# Nanobody recognition of a Haloferax TfoX N-terminal domain-containing protein

Target, a TfoX N-terminal domain-containing protein from Haloferax: MSNVRGPNGNDGVSEESRATVETLAAAVWREAASWPAVERTALFGCPSFRANGTLFAVVSEQGLSLTSLSAESRAAVAKRHRVLPFEANGRIVGSWATVDIEPSRITELSDALRASYETACGRKREQ

Starting nanobody (VHH): QVQLQESGGGLVQAGGSLRLSCTTSGFTGSRVSLSWFRQAPGEEREFVGAIELSNGNTYYADSVKGRFTISRDNAKNTFYLQMNSLKTEDTAVYYCAAKELDLRQQEITTYWGQGTQVTVSS

The predicted pose of the binder on its target:
């Protein structure tokens, strides 16, 4: 479903937003691609990352959304970054921890990205 | 070049056990993870479990947790899937897979074996 965007239309703003989104997604992929069971896919046209089928990160114009963080890990992120809920299709997803971050600074969120992944992947502790 | 060879598949009764092996060779980069997947007829390939080589951590799909165990032989290029308490739903072709980091290109490549059939009869 295509949407009409603000007074600038889609071309200029959409191209810059897509380039920034893709650069951030590439940075996330660079960190996560080696992790077991990680796949890059799409959710509503946004680059998305799943572990064992469970979403752990989404990249959009809002930044990096960590979708499987524990409350403890979310609090740790909030010490250094403004954490916002995710908004899509008229809905607010308050359980997603969204950080508007430049792709060059993605390593500031490496621990949080890993924590979201580990929750999503279900690391086996009984073994 | 890169080779993954599964073995150990076969017919087993429900409630039984089976151990699959995957022998790997030919890697020029760093192996970063070793995984098992399975595919039943008409289904998408499904993640079963994996071991991350840097830290030894294992990961399992919910459907097999507590029943399947991944291990490896440090002296050999072989890793294993021990399958206990097998159910008819575990019937599938099982594939091993390895992710390799190519440090020159900073690329991750996934290599797949040819698969081994596991059939669990009631």

The site combined two parts of the target. One ran from a helix bearing W29, R30, E31 and A33, through the loop S34 to A37, into a strand at V38. The other comprised the helical residues R114, Y117, E118, C121 and G122 and the following loop, R123 to K124 and R125. A separate loop contributed N52.

All structures were computed, and every effect on binding was estimated from the modelled interface rather than measured. Residues are numbered sequentially along each chain, without an antibody numbering scheme. Each design made one change to the baseline, meaning the best design up to that point, and was compared with it.

## CDR3 beside target A33

The first design, I108A in CDR3, had higher predicted affinity than the starting nanobody and became the baseline. With isoleucine, the binder had no reliable modelled placement on the target. With alanine it had one, in which A108 lay against target A33. A methyl group may have allowed a close approach to the helix that a branched side chain hindered, although there was no dependable starting pose to compare.

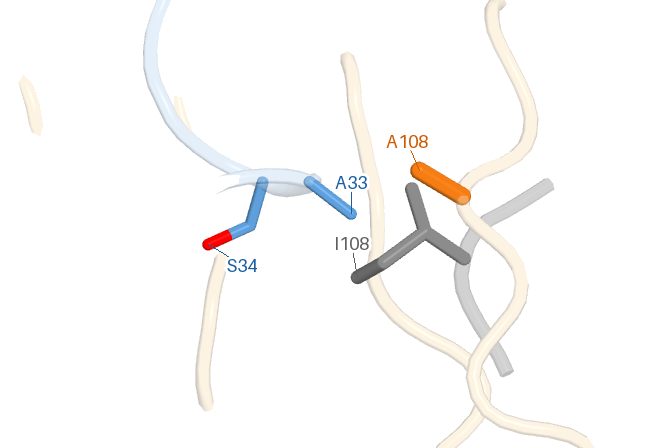
I108A near target A33 and S34, with the old side chain in gray, the new one in orange and target residues in blue. The close-ups each come from a single predicted structure, whose polar contacts are dashed; the discussion ignores those that don't recur across predictions.

## CDR2 between the P36 loop and the Y117 helix

A50F in CDR2 scored far below the baseline. Binder A50 had rested against target P36, and with phenylalanine the complex could no longer be modelled with confidence. Since alanine already reached the proline, there was probably no room for an added aromatic ring.

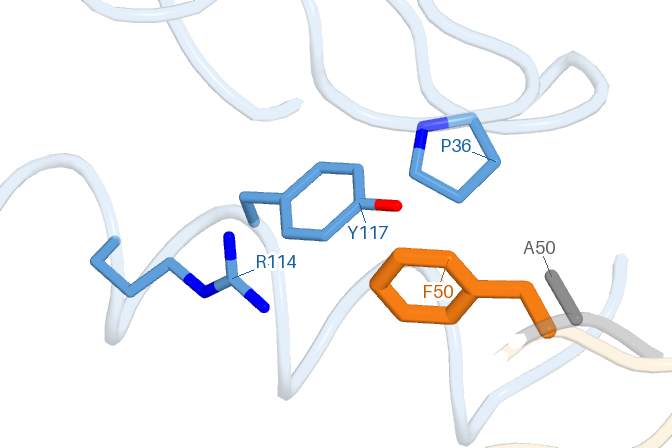
A50F with target P36, R114 and Y117.

With Y59D, predicted binding was greatly reduced. The binder's tyrosine had contacted target P36, Y117, C121 and R123 and formed a hydrogen bond to R114, whereas the aspartate design had no dependable pose. A short, charged side chain is costly to remove from water, and was likely a poor cover for this partly nonpolar surface.

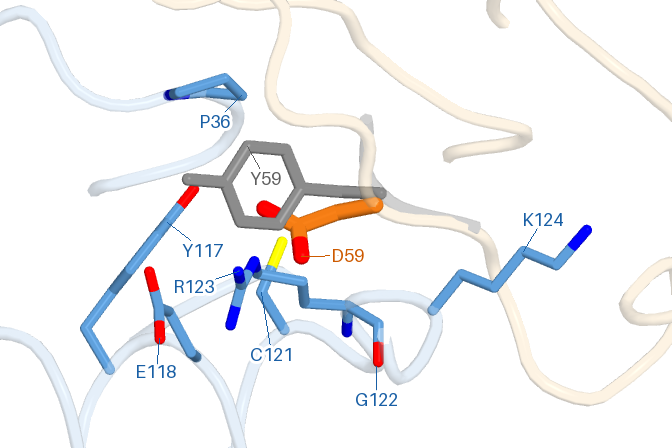
Y59D laid onto the earlier pose, with target P36, Y117, E118, C121, G122, R123 and K124.

N57F lowered predicted affinity and was not kept. Binder N57 had only grazed target R114, E118 and R123, while phenylalanine lay against R125 instead. An aromatic ring can pack well on arginine, but here the new contact apparently did not make up for replacing a small polar residue among charged neighbours.

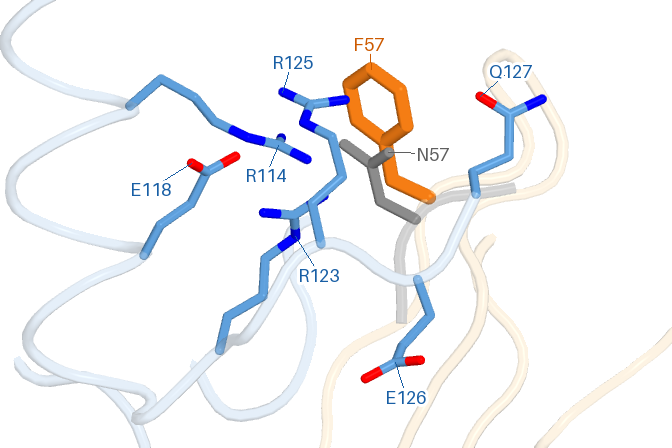
N57F with target R114, E118, R123, R125, E126 and Q127.

The design carrying A50L scored far below the baseline. The contact between binder A50 and target P36 gave way to an uncertain placement of the whole nanobody. Leucine is nonpolar like alanine and more flexible than phenylalanine, so bulk was the likeliest problem shared by the two replacements.

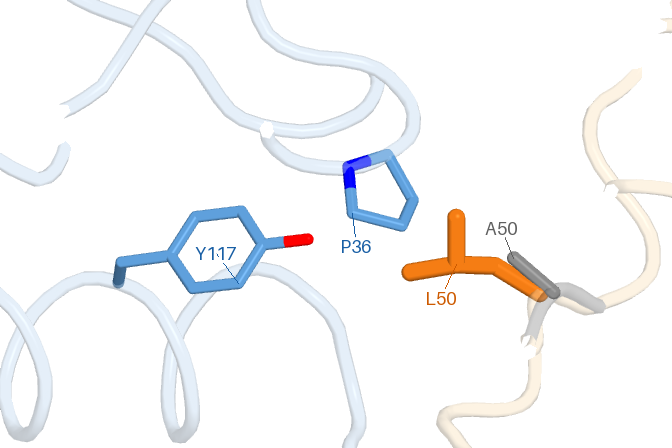
A50L laid onto the earlier pose, with target P36 and Y117.

## The CDRs along target R30 to P36

L101F in CDR3 improved predicted binding and joined I108A in the baseline. Leucine had touched target S34, whereas phenylalanine lay against R30 and A33 on the helix. The broad ring plausibly covered the alanine methyl group and the nonpolar part of the arginine. The gain came even though binder F47 lost its contact with target C121.

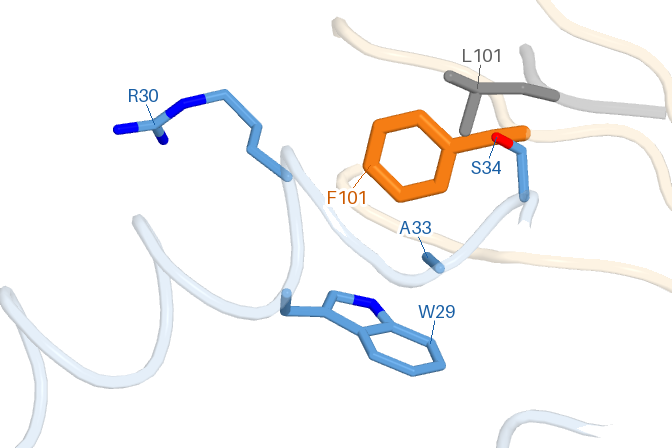
L101F with target W29, R30, A33 and S34.

Predicted affinity was much lower with S33R in CDR1. Binder S33 had made a hydrogen bond to the backbone of target S34 while fitting against P36. Arginine left no reliable pose, suggesting that a long, charged side chain could not be housed so close to the loop.

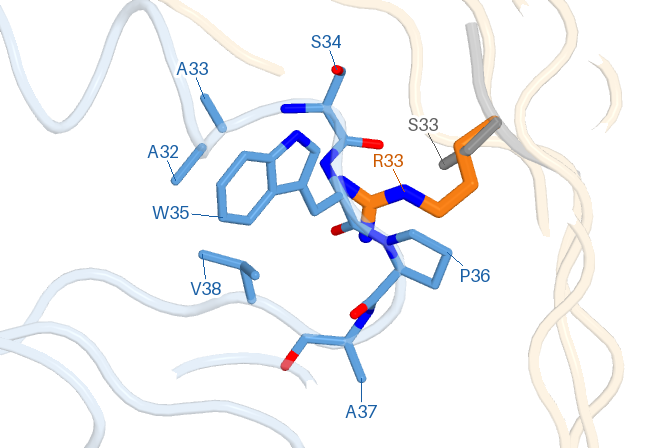
Binder S33R laid onto the earlier pose, with target A32, A33, S34, W35, P36, A37 and V38.

E52L in CDR2 scored below the baseline. The glutamate had touched target P36 and formed a salt bridge with R114, and leucine exchanged these for packing on W35. Elsewhere, binder F47 regained target C121, and binder D62 met target G122 through packing and a backbone hydrogen bond. Binder Y59 and Q106 lost their packing on target R123 and R30, respectively. The lost charge pair probably mattered, though it was only part of this rearrangement.

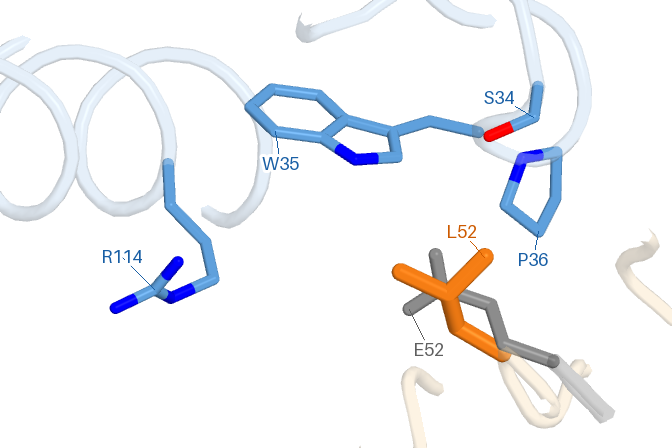
E52L with target S34, W35, P36 and R114.

S33K was expected to hurt binding severely. In place of the serine's hydrogen bond to target S34 and its fit against P36, lysine gave no trustworthy arrangement of the complex. It is slimmer than arginine, but shares the length and positive charge that seemed ill suited here.

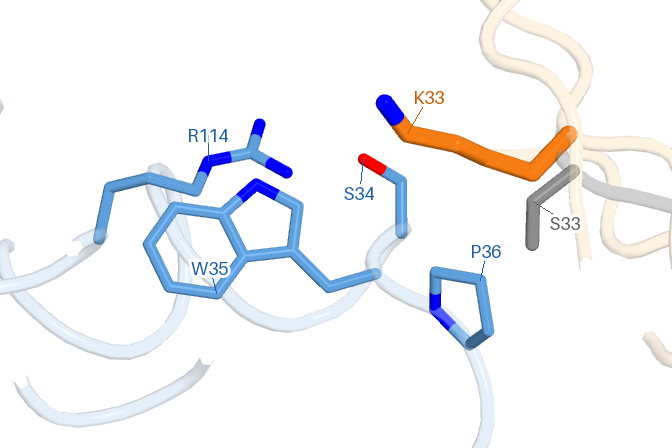
Binder S33K with target S34, W35, P36 and R114.

A50L was tried again, now on the baseline containing F101, and predicted binding was again greatly reduced. Alanine had still been touching target P36, and leucine again left the pose unresolved. The change in CDR3 had evidently not eased the apparent size limit at binder position 50.

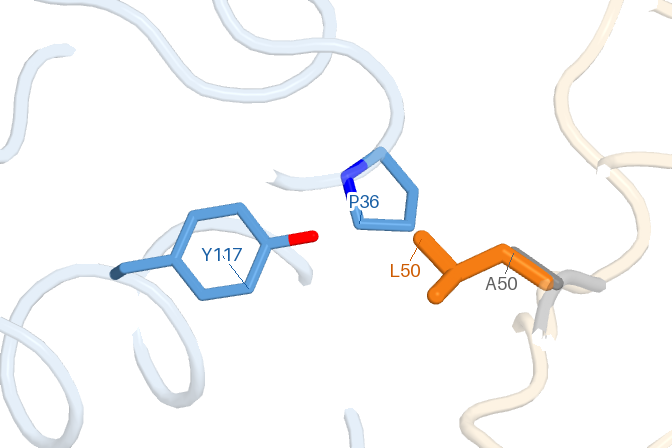
A50L overlaid on the earlier design's pose, beside target P36 and Y117.

With R31T in CDR1, predicted binding was essentially unchanged, and the baseline kept its arginine. Binder R31 had formed hydrogen bonds to the backbone of target R30 and E31, while threonine made no consistent contact. The nanobody shifted, so that its V32 touched target S34, its E44 formed a salt bridge with R125, and its F47 backbone made a hydrogen bond to N52. In exchange, binder S33 lost its bond to target S34, and binder Y59 left target P36 and Y117. These gains and losses may have roughly cancelled.

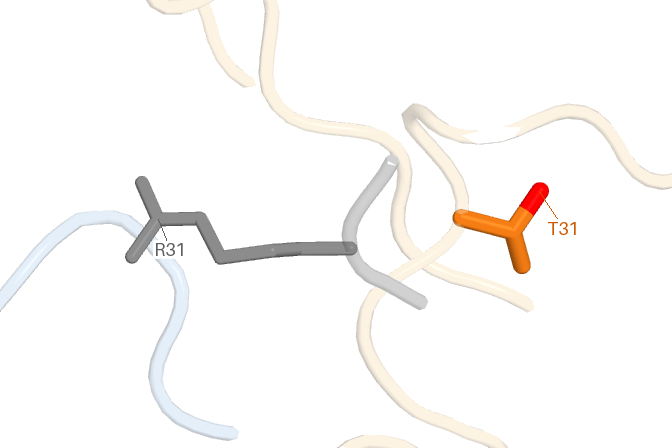
R31T with the old binder laid onto the new pose and no target residue close enough to be drawn.

S33H scored far below the baseline. The serine's contacts with target S34 and P36 were once more replaced by an uncertain pose. Histidine is usually mostly uncharged at neutral pH, so size offered a better common explanation than charge for the three changes at binder position 33.

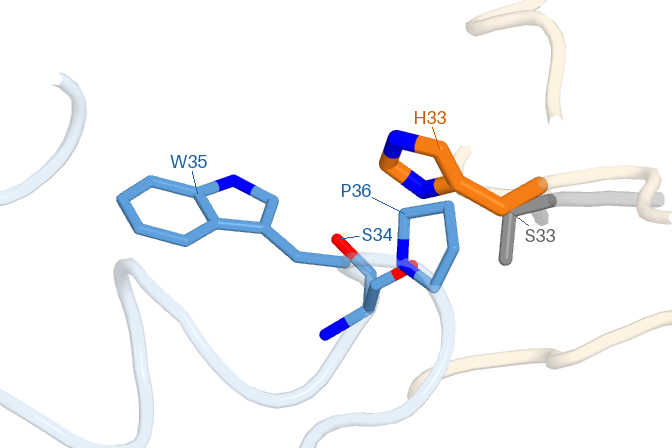
Binder S33H with target S34, W35 and P36.

For R31H, predicted affinity was lower. Histidine only brushed target S34, without the arginine's hydrogen bonds to the R30 and E31 backbone. Binder F101 also lost target R30, while binder F47 gained target C121. Threonine had given up the same hydrogen bonds at no clear cost, so their loss alone did not explain the result. The histidine design may have lacked a compensating shift.

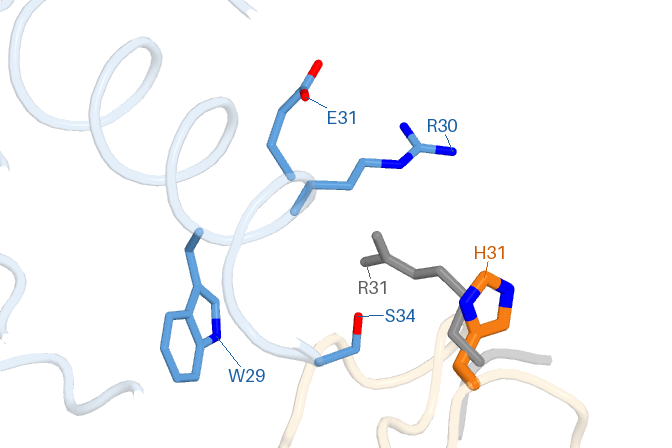
Binder R31H with target W29, R30, E31 and S34.

## The loop backbone and the helix from R114 to C121

K99E in CDR3 sharply reduced predicted binding. Binder K99 had donated hydrogen bonds to the backbone of target A33, W35 and V38 and had lain against S34. With glutamate, no convincing complex emerged. Backbone carbonyl oxygens suit a positively charged donor, and a carboxylate would be expected to repel them.

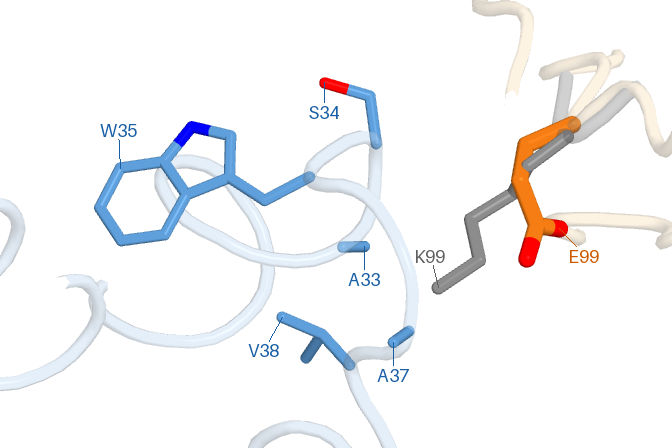
K99E laid onto the earlier pose, with target A33, S34, W35, A37 and V38.

N57E in CDR2 scored below the baseline. Asparagine had made only glancing contact with target R114. Glutamate formed a salt bridge with that residue, but also came close to the like charge of target E118, which may have offset the attraction. Binder R31 traded its hydrogen bond to target E31 for packing on S34, and binder F47 gained target C121. As with N57F, a new contact from position 57 did not bring higher predicted affinity.

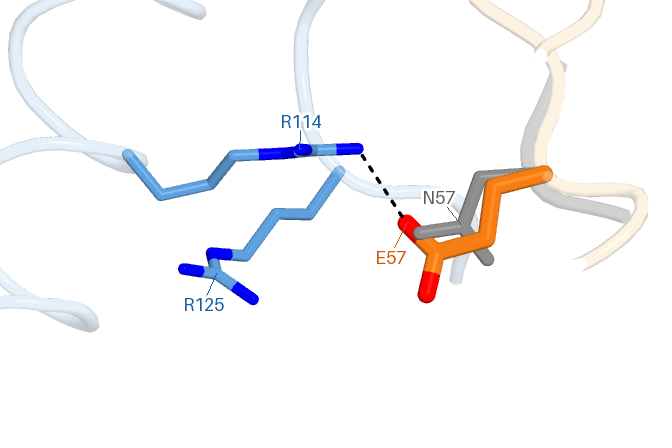
N57E with target R114 and R125.

Predicted affinity fell steeply with K99W. Lysine had tied together the backbone of target A33, W35 and V38, whereas the tryptophan design could not be placed reliably. A bulky, neutral indole with a single donor was presumably unable to stand in for the compact ammonium group.

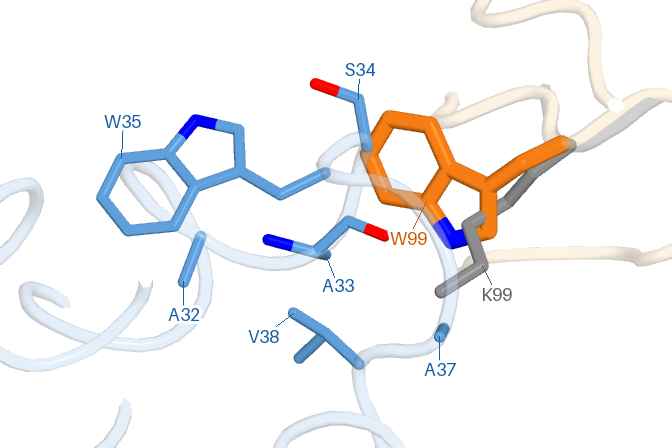
K99W laid onto the earlier pose, with target A32, A33, S34, W35, A37 and V38.

Y59L in CDR2 greatly improved predicted binding and was carried into the baseline. Just before this change, tyrosine had contacted target P36, Y117 and R123. Leucine instead settled against Y117, E118 and C121 on the helix, and the pose shifted. In the binder's framework, F37 met target A37, E44 formed a salt bridge with target R125, and E46 packed against the same arginine. Binder R31 lost its bond to target E31, and binder F101 lost target R30. Taken with Y59D, this suggested that shortening the side chain helped only if it stayed nonpolar. The added framework contacts may also have contributed.

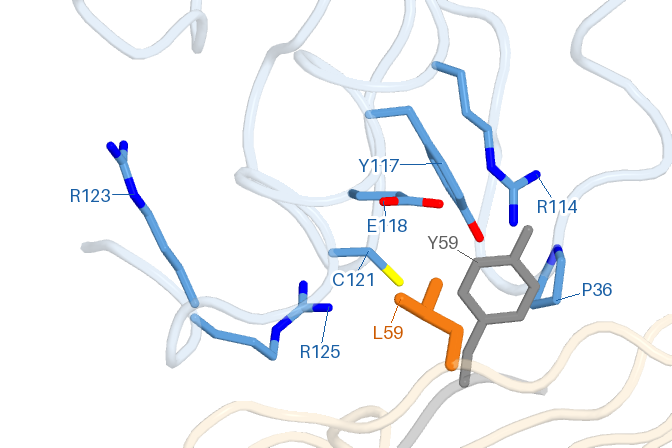
Y59L with target P36, R114, Y117, E118, C121, R123 and R125.

## The assembled interface

The best design overall combined I108A, L101F and Y59L. It scored far above the starting nanobody, and its interface was predicted with confidence.

Final nanobody: QVQLQESGGGLVQAGGSLRLSCTTSGFTGSRVSLSWFRQAPGEEREFVGAIELSNGNTLYADSVKGRFTISRDNAKNTFYLQMNSLKTEDTAVYYCAAKEFDLRQQEATTYWGQGTQVTVSS

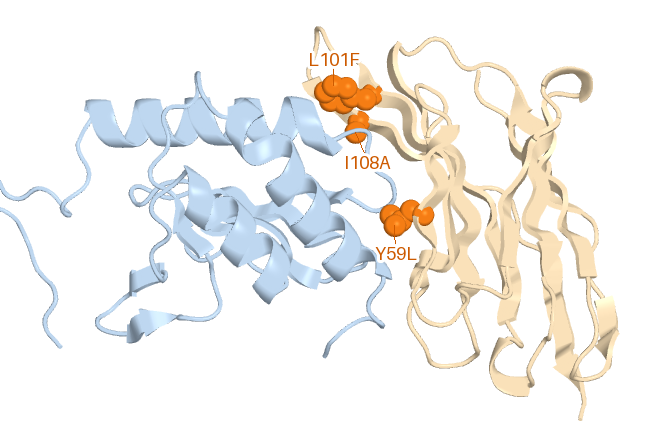
The whole final complex, with the target in pale blue, the binder in pale orange and the side chains changed by Y59L, L101F and I108A as orange spheres.

The predictions favored a binder that fitted closely around the target's P36 loop. That meant a lysine at binder position 99 to bond with the backbone of target A33, W35 and V38, a small hydrogen-bonding serine at 33, and an alanine at 50 against the proline. A glutamate at binder position 52 also touched P36 and paired with target R114.

On either side, the models preferred nonpolar side chains of suitable size: leucine at binder position 59 against the Y117 helix, phenylalanine at 101 near target A33 and S34, and alanine rather than isoleucine at 108. Binder R31 and Q106 reached the helix around target R30, although threonine was tolerated at 31. The framework added contacts through F37, E44, E46, F47 and D62, none of which was tested by a change of its own.

The changes expected to hurt most were added bulk at binder positions 33 and 50, replacement of K99, and aspartate at 59. The predictions also argued against leucine at 52, histidine at 31, and phenylalanine or glutamate in place of the small, neutral N57.